# Antibody mutations at the surface of a minor tail protein

The surface this antibody Fv covers on its target, a minor tail protein, takes in a strand, nearby helices and several loops. VH lies mainly against the strand and helices, while VL meets the loops. All structures and outcomes here are computed predictions, and none comes from an experiment.

Target sequence: MIMINPSNVADFHAAGEGTYWWHDSATDAYLVTDTFDPPTTDSVYLMPWDGPWFAQWGENWAAAADQLNSVIARQEEEPTDG

Starting design: VH: QVQLTESGPGLVAPSQSLSITCTVSGFDLRYNAVHWVRQPPGKGLEWLVVIYRLDVTAYNSALKSRLSISKDNSKSQVFLKMNSLQTDDTAMYYCARPPQLQYWGQGTTLTVSS VL: DIELTQSPATLSVTPGDSVSLSCRASQSVRKHLHWYQQKSHESPRLLIKYASELESGIPSRFSGSGSGTDFTLSINSVETEDFGMYFCQQDFSSRFTFGGGTKLEIK

Structure prediction before any mutation:
Amino acid sequence: MIMINPSNVADFHAAGEGTYWWHDSATDAYLVTDTFDPPTTDSVYLMPWDGPWFAQWGENWAAAADQLNSVIARQEEEPTDG
Amino acid sequence: QVQLTESGPGLVAPSQSLSITCTVSGFDLRYNAVHWVRQPPGKGLEWLVVIYRLDVTAYNSALKSRLSISKDNSKSQVFLKMNSLQTDDTAMYYCARPPQLQYWGQGTTLTVSS
Amino acid sequence: DIELTQSPATLSVTPGDSVSLSCRASQSVRKHLHWYQQKSHESPRLLIKYASELESGIPSRFSGSGSGTDFTLSINSVETEDFGMYFCQQDFSSRFTFGGGTKLEIK
């Protein structure tokens, strides 16, 4: 089960504009890249660095992580085709 | 085979609202971003909005007050809504997908005319 | 927002000529600048990613260069199939922008 913690968000924020955020499902690592190329074969794209998105949290990365984790939980409850 | 297909109303009166659907196949909306881009007749491309995997969105700042994006992952559909249409909203509307907008639909034309 | 300015607006050339198209950004986009071709009545087609990386299936007569604010798309020995519109696009910002385009037309 994917679970984002506040330090994952803080590390991505520190990476800066022009970077991309990934989750490696095999290692459960959160990875940041400078281009839209998956850093590993099991990497799944999360989002690009987005200043307005970060700004809404006022460095409350726990709240940001909670919001993202609520979306993940909802998506995992959705029916899949097939 | 990645495919995106736009569908919309074609002709709409000024001041009305638009709803356009992007139906996708060959990939999972839960794990992929979808963008909307428009092109007025004879003019350039204008990026409108994106929805990312975790429902994070980003909007063209000039149009943000009139735009919304949503999706239904189980139906493989992304929805663009635009309020308060004017004649200069007449354009071809595309949905597109990364990387670098490699995949584009064929577009759907919206004409805003009374 | 990051503005992209393309020049010239129109290039009239004879097949066999070599050309260069310019794209300038209002602030640095590092290498996050991509080039698209659009022929009449078609969707845009990605040509070059990250300033200089040729997309799979694109002829080697296309090349790109630049970083920061100044970028160039080059076509060595233009062919008749190359006529159409060319757009640059940045994704350094999560709010993407396109240049206004350069029309490549037959002289």

Binder residues carry a VH or VL label and are numbered sequentially along each chain, without a standard antibody scheme. Each candidate is built on and compared with the baseline, the best design so far.

## VH R53N and VL Y50L

What follows from shortening side chains in CDR-H2 and CDR-L2?

Result: The pair is predicted to be harmless, and the baseline stays. VH N53 still rests on target L46, and hydrogen-bonds to the target Y45 backbone in place of arginine's contacts with target V44 and Q75. VL L50 loses tyrosine's hold on target T35 and F36. Gains, including VH R30 against target Q75, may offset the losses.

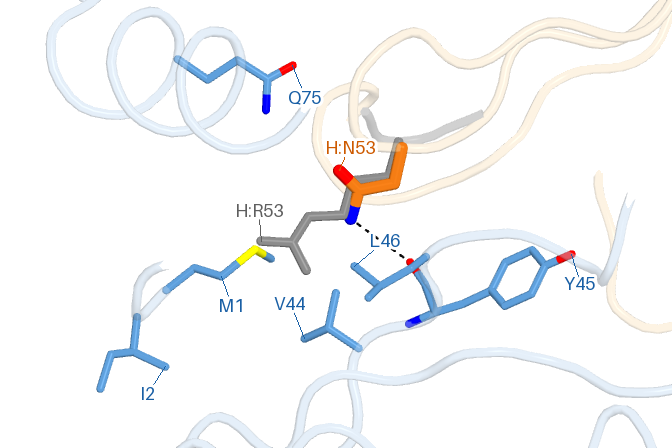
VH R53N near target V44, Y45, L46 and Q75, with the old side chain gray, the new one orange and target residues blue. The close-ups each come from a single predicted structure, whose polar contacts are dashed; the discussion ignores those that don't recur across predictions.

## VH Y52I/P99F

How does the design fare with isoleucine in CDR-H2 and phenylalanine in CDR-H3?

Result: This candidate is predicted to be harmful. VH I52 keeps target P48 but trades target Y45 for M47, and VH F99 meets target F36 just as proline did. VH R53 also slips off target V44, and VL H32 off target Y20. The larger ring finds no new partner, though either mutation could be responsible.

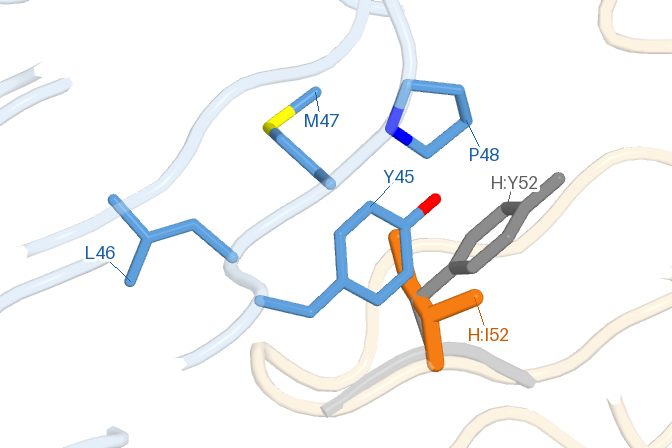
VH Y52I beside target Y45, L46, M47 and P48.

## VH Y52K

What does a positive charge do at this CDR-H2 position?

Result: Lysine is predicted to be severely damaging. It stays against target P48 and forms a salt bridge with target D50, but gives up tyrosine's packing on target Y45. VH R53 loses target V44 and Q75, and VH P98 loses target F36. New polar contacts apparently cannot repay this disruption.

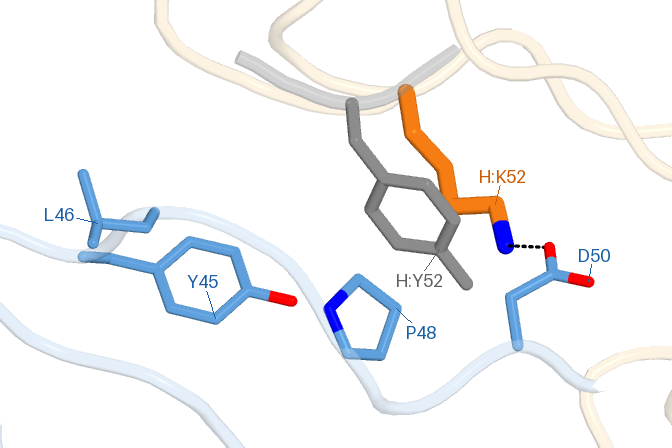
VH Y52K with target Y45, L46, P48 and D50.

## VH P98A and VL R30L

What happens with alanine in CDR-H3 and leucine in CDR-L1?

Result: Together they are predicted to be harmful. VH P98 lay against target F36, and VL R30 hydrogen-bonded to the target G18 backbone. Neither replacement keeps a stable contact: alanine offers less surface, and leucine's side chain cannot donate a hydrogen bond. Either loss may matter.

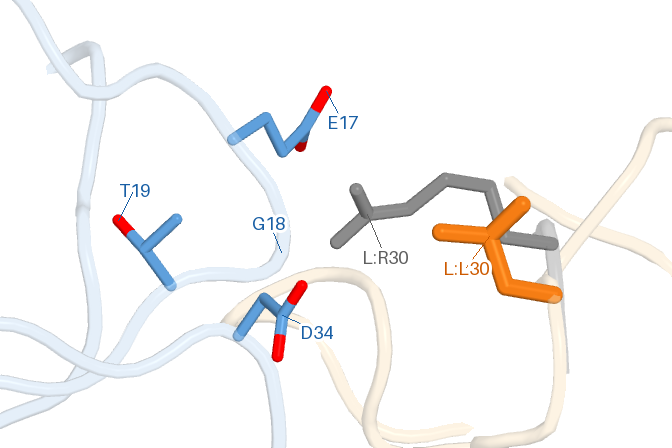
VL R30L near target E17, G18, T19 and D34.

## VH Y52L/P99L

How do leucines serve in CDR-H2 and CDR-H3?

Result: The prediction is that they are very harmful. VH L52 retains target P48 but loses target Y45, while VH L99 still touches target F36. This modest contact change does not explain so large a decline. Removing proline might also loosen CDR-H3.

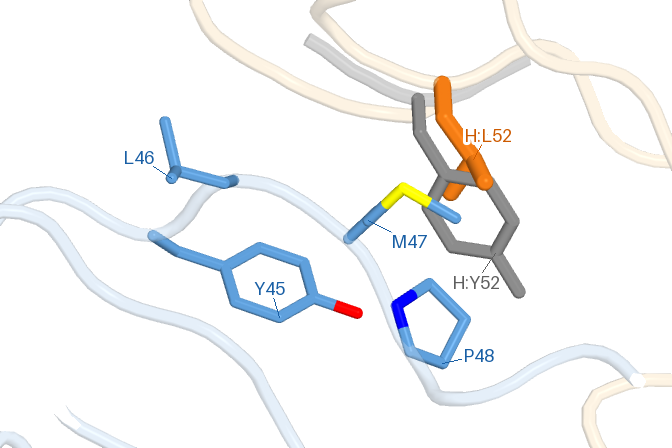
VH Y52L alongside target Y45, L46, M47 and P48.

## VH R53V/L54Y

What comes of one smaller and one larger side chain in CDR-H2?

Result: The combination is predicted to be tolerated, with no clear gain. VH V53 keeps target L46 but loses target V44 and Q75. VH Y54 preserves leucine's contacts with target L68 and I72 and adds target I4 and L46. Broader packing on this hydrophobic patch may compensate for the missing arginine.

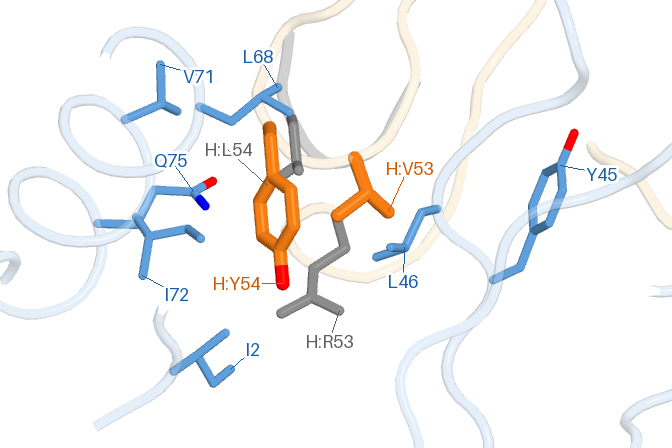
VH R53V/L54Y among target Y45, L46, L68, V71, I72 and Q75.

## VH Y52I and VL R30I

What is the effect of an isoleucine in each chain?

Result: A damaging effect is predicted. VH I52 again shifts from target Y45 to M47, and VL I30 loses arginine's bond to the target G18 backbone. Hydrogen bonds from VH R53 to target Q75 and VL D91 to target Y20 also disappear. Both candidates with VH I52 fall behind, but neither isolates it.

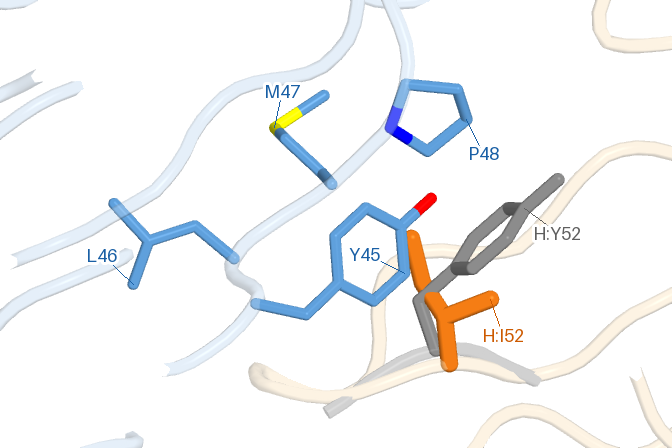
VH Y52I next to target Y45, L46, M47 and P48.

## VH P99Y and VL R30H

How does the interface respond to aromatic rings in CDR-H3 and CDR-L1?

Result: These mutations are predicted to be harmful, so the starting design remains the baseline. VH Y99 packs against target F36 as proline did, while VL H30 lets go of target G18. VL H32 gains a hydrogen bond to target Y20, seemingly too little to cover the lost bond or any change in loop shape.

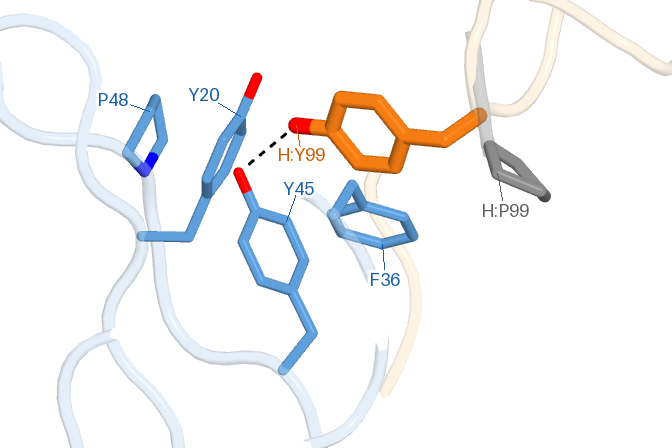
VH P99Y with target Y20, F36, Y45 and P48.

## VH Y52W/D55E

What do a larger ring and a longer acid do in CDR-H2?

Result: The pair is predicted to be advantageous and becomes the baseline. VH W52 leaves target Y45 but spans target M47, P48 and D50. VH E55 keeps aspartate's packing on target V71 and its salt bridge with target R74, and VH R30 gains target Q75. Wider coverage or a more comfortable salt bridge could account for the improvement.

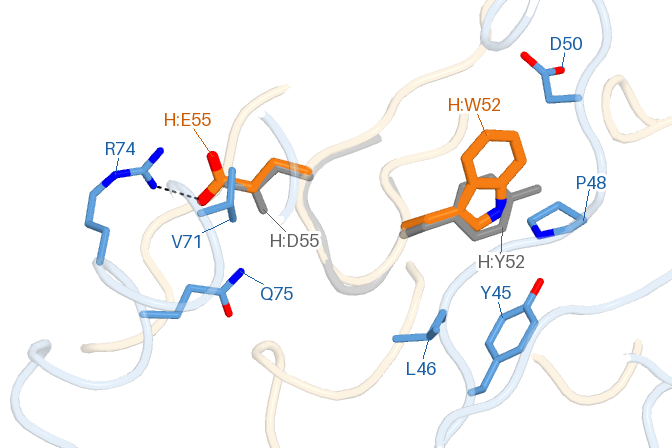
VH Y52W/D55E near target Y45, P48, D50, V71 and R74.

## VH W52V and VL R30H

What happens when valine replaces the tryptophan and histidine enters CDR-L1?

Result: This candidate is predicted to be harmless, leaving the baseline in place. VH V52 holds target M47 and P48 without reaching target D50, which suggests a large ring is not essential. VL H30 makes no lasting contact, but VL R30 only grazes target E17 in this baseline, so there is probably little to lose.

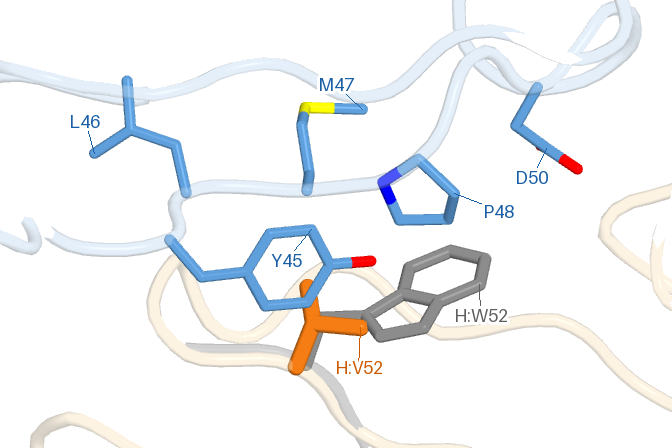
VH W52V beside target Y45, M47, P48 and D50.

## VH R53P/A58S

How do a proline and a serine affect CDR-H2?

Result: They are predicted to be helpful, and both enter the baseline. VH P53 packs on target Y45 and L46, where arginine met target V44 and L46. The VH S58 hydroxyl hydrogen-bonds to target D50, which alanine only brushed. VH W52 loses target M47 and D50, and VH L54 loses target V71. Loop stiffening, the new bond or both may outweigh those losses.

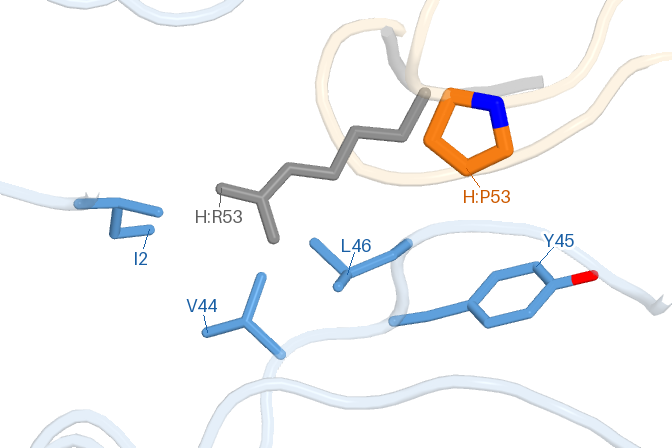
VH R53P against target I2, V44, Y45 and L46.

## VH P99S and VL S93R

What follows from serine in CDR-H3 and arginine in CDR-L3?

Result: The outcome is predicted to be damaging. VL R93 forms a salt bridge with target E17, which serine scarcely reached, and VH S99 still contacts target F36. However, VH P53 loses target Y45. Every candidate replacing VH P99 has fared worse, hinting that its rigidity matters, although each carried a second mutation.

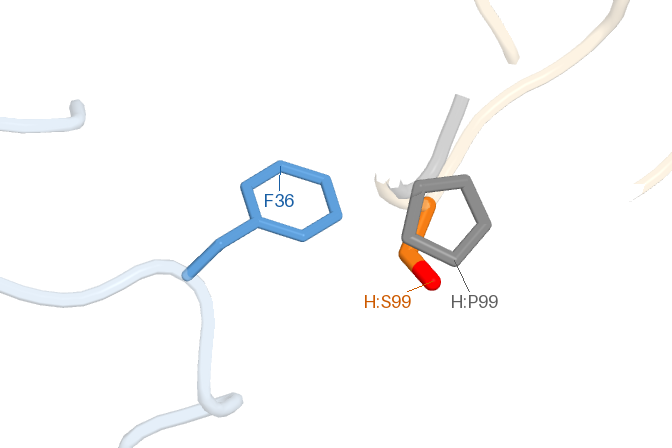
VH P99S next to target F36.

## VH W52E

What does a negative charge do in place of the CDR-H2 tryptophan?

Result: Glutamate is predicted to be advantageous and joins the baseline. It keeps the packing on target P48 and replaces ring contact with target Y45 by a hydrogen bond, which plausibly explains the gain. VH L54 also recovers target V71. VH S58 loses its bond to target D50, so that bond appears dispensable.

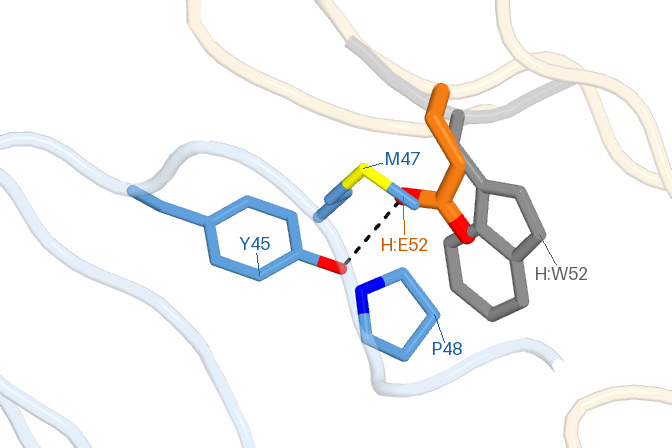
VH W52E with target Y45, M47 and P48.

## VH P53M/V56L

How does CDR-H2 take to two longer hydrophobic side chains?

Result: The change is predicted to be harmful. VH M53 keeps target Y45, adds target L46 and makes a backbone hydrogen bond to target Q75. VH L56 meets target M47 and W53, as valine did. These contacts do not account for the decline; lost proline rigidity or crowding by leucine might.

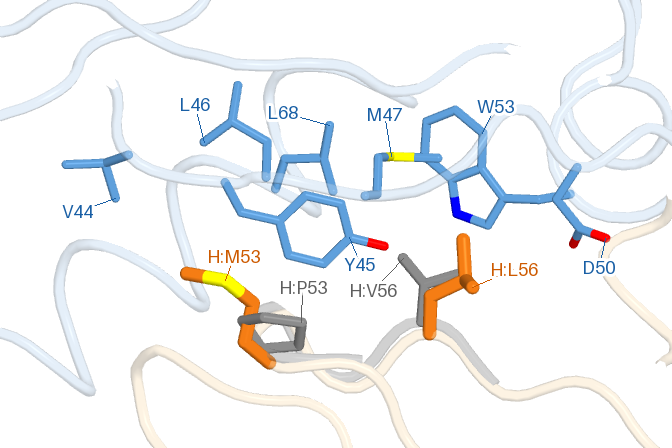
VH P53M/V56L among target Y45, L46, M47, W53 and L68.

## VH P98E and VL R30Y

What comes of glutamate in CDR-H3 and tyrosine in CDR-L1?

Result: The pair is predicted to be tolerated, and the baseline is unchanged. VH E98 maintains proline's contact with target F36, presumably through its methylene groups, which alanine lacks. VL Y30 drops the hydrogen bond to target G18, and VH L54 loses target V71, with little apparent cost.

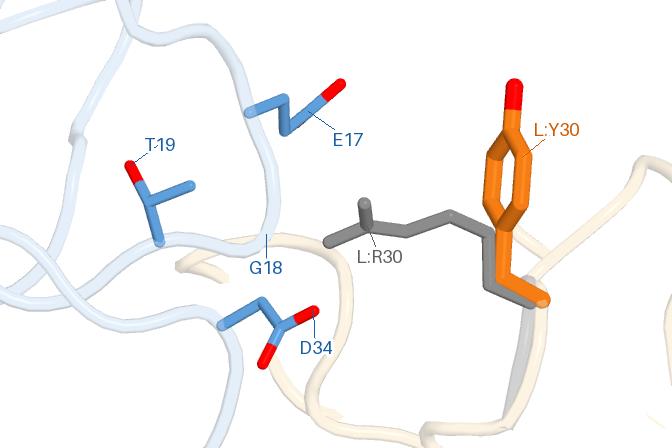
VL R30Y near target E17, G18, T19 and D34.

## VH R30P

What is the effect of proline in CDR-H1?

Result: It is predicted to be harmless but is not carried forward. Proline rests against target Q75 as arginine did, and the VH P53 backbone gains a hydrogen bond to the same residue. This contact seems to need neither length nor positive charge.

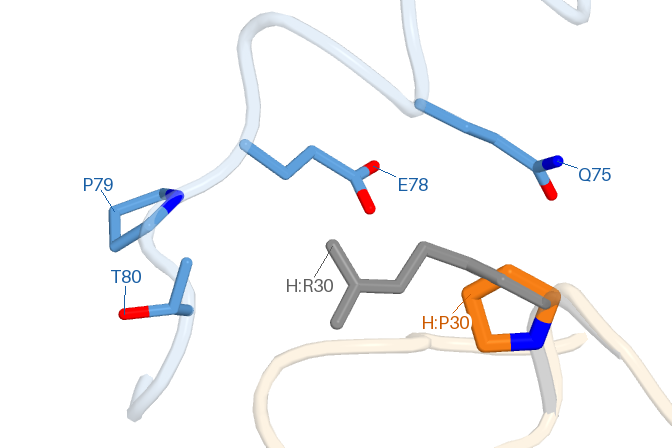
VH R30P beside target Q75, E78, P79 and T80.

## The final design

The best design overall comes from the VH W52E candidate and differs from the start by VH Y52E/R53P/D55E/A58S, all in CDR-H2. It is predicted to be far better than the starting design, and its interface is modelled with confidence.

Final design: VH: QVQLTESGPGLVAPSQSLSITCTVSGFDLRYNAVHWVRQPPGKGLEWLVVIEPLEVTSYNSALKSRLSISKDNSKSQVFLKMNSLQTDDTAMYYCARPPQLQYWGQGTTLTVSS VL: DIELTQSPATLSVTPGDSVSLSCRASQSVRKHLHWYQQKSHESPRLLIKYASELESGIPSRFSGSGSGTDFTLSINSVETEDFGMYFCQQDFSSRFTFGGGTKLEIK

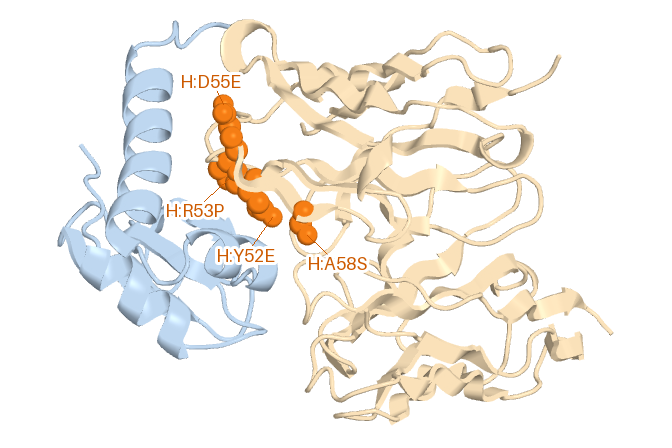
The whole final complex, with the target pale blue, the binder pale orange and side chains that differ from the start as orange spheres.

## What this target wants from a binder

The predictions favor a CDR-H2 that fits the target's strand and helices. At VH 52 they prefer glutamate, which hydrogen-bonds to target Y45 while packing on P48, with proline beside it at VH 53. VH L54 covers the hydrophobic patch of target L46, L68, V71 and I72, where tyrosine also seems acceptable. An acid at VH 55 pairs with target R74, and the compact VH V56 sits against target M47 and W53.

Around the loops, the predictions favor keeping VH P99 and a side chain at VH 98 able to reach target F36. The final design also retains VL H32 and F92 at target G18, and VL S94 at target D50, though these were never varied. VH R30 and VL R30 appear more adaptable.

The clearest thing to avoid is lysine at VH 52. Isoleucine or leucine there, replacements for VH P99, and VH P53M/V56L are also disfavored, on evidence from paired mutations only. An added salt bridge or a wider set of contacts does not by itself improve the prediction.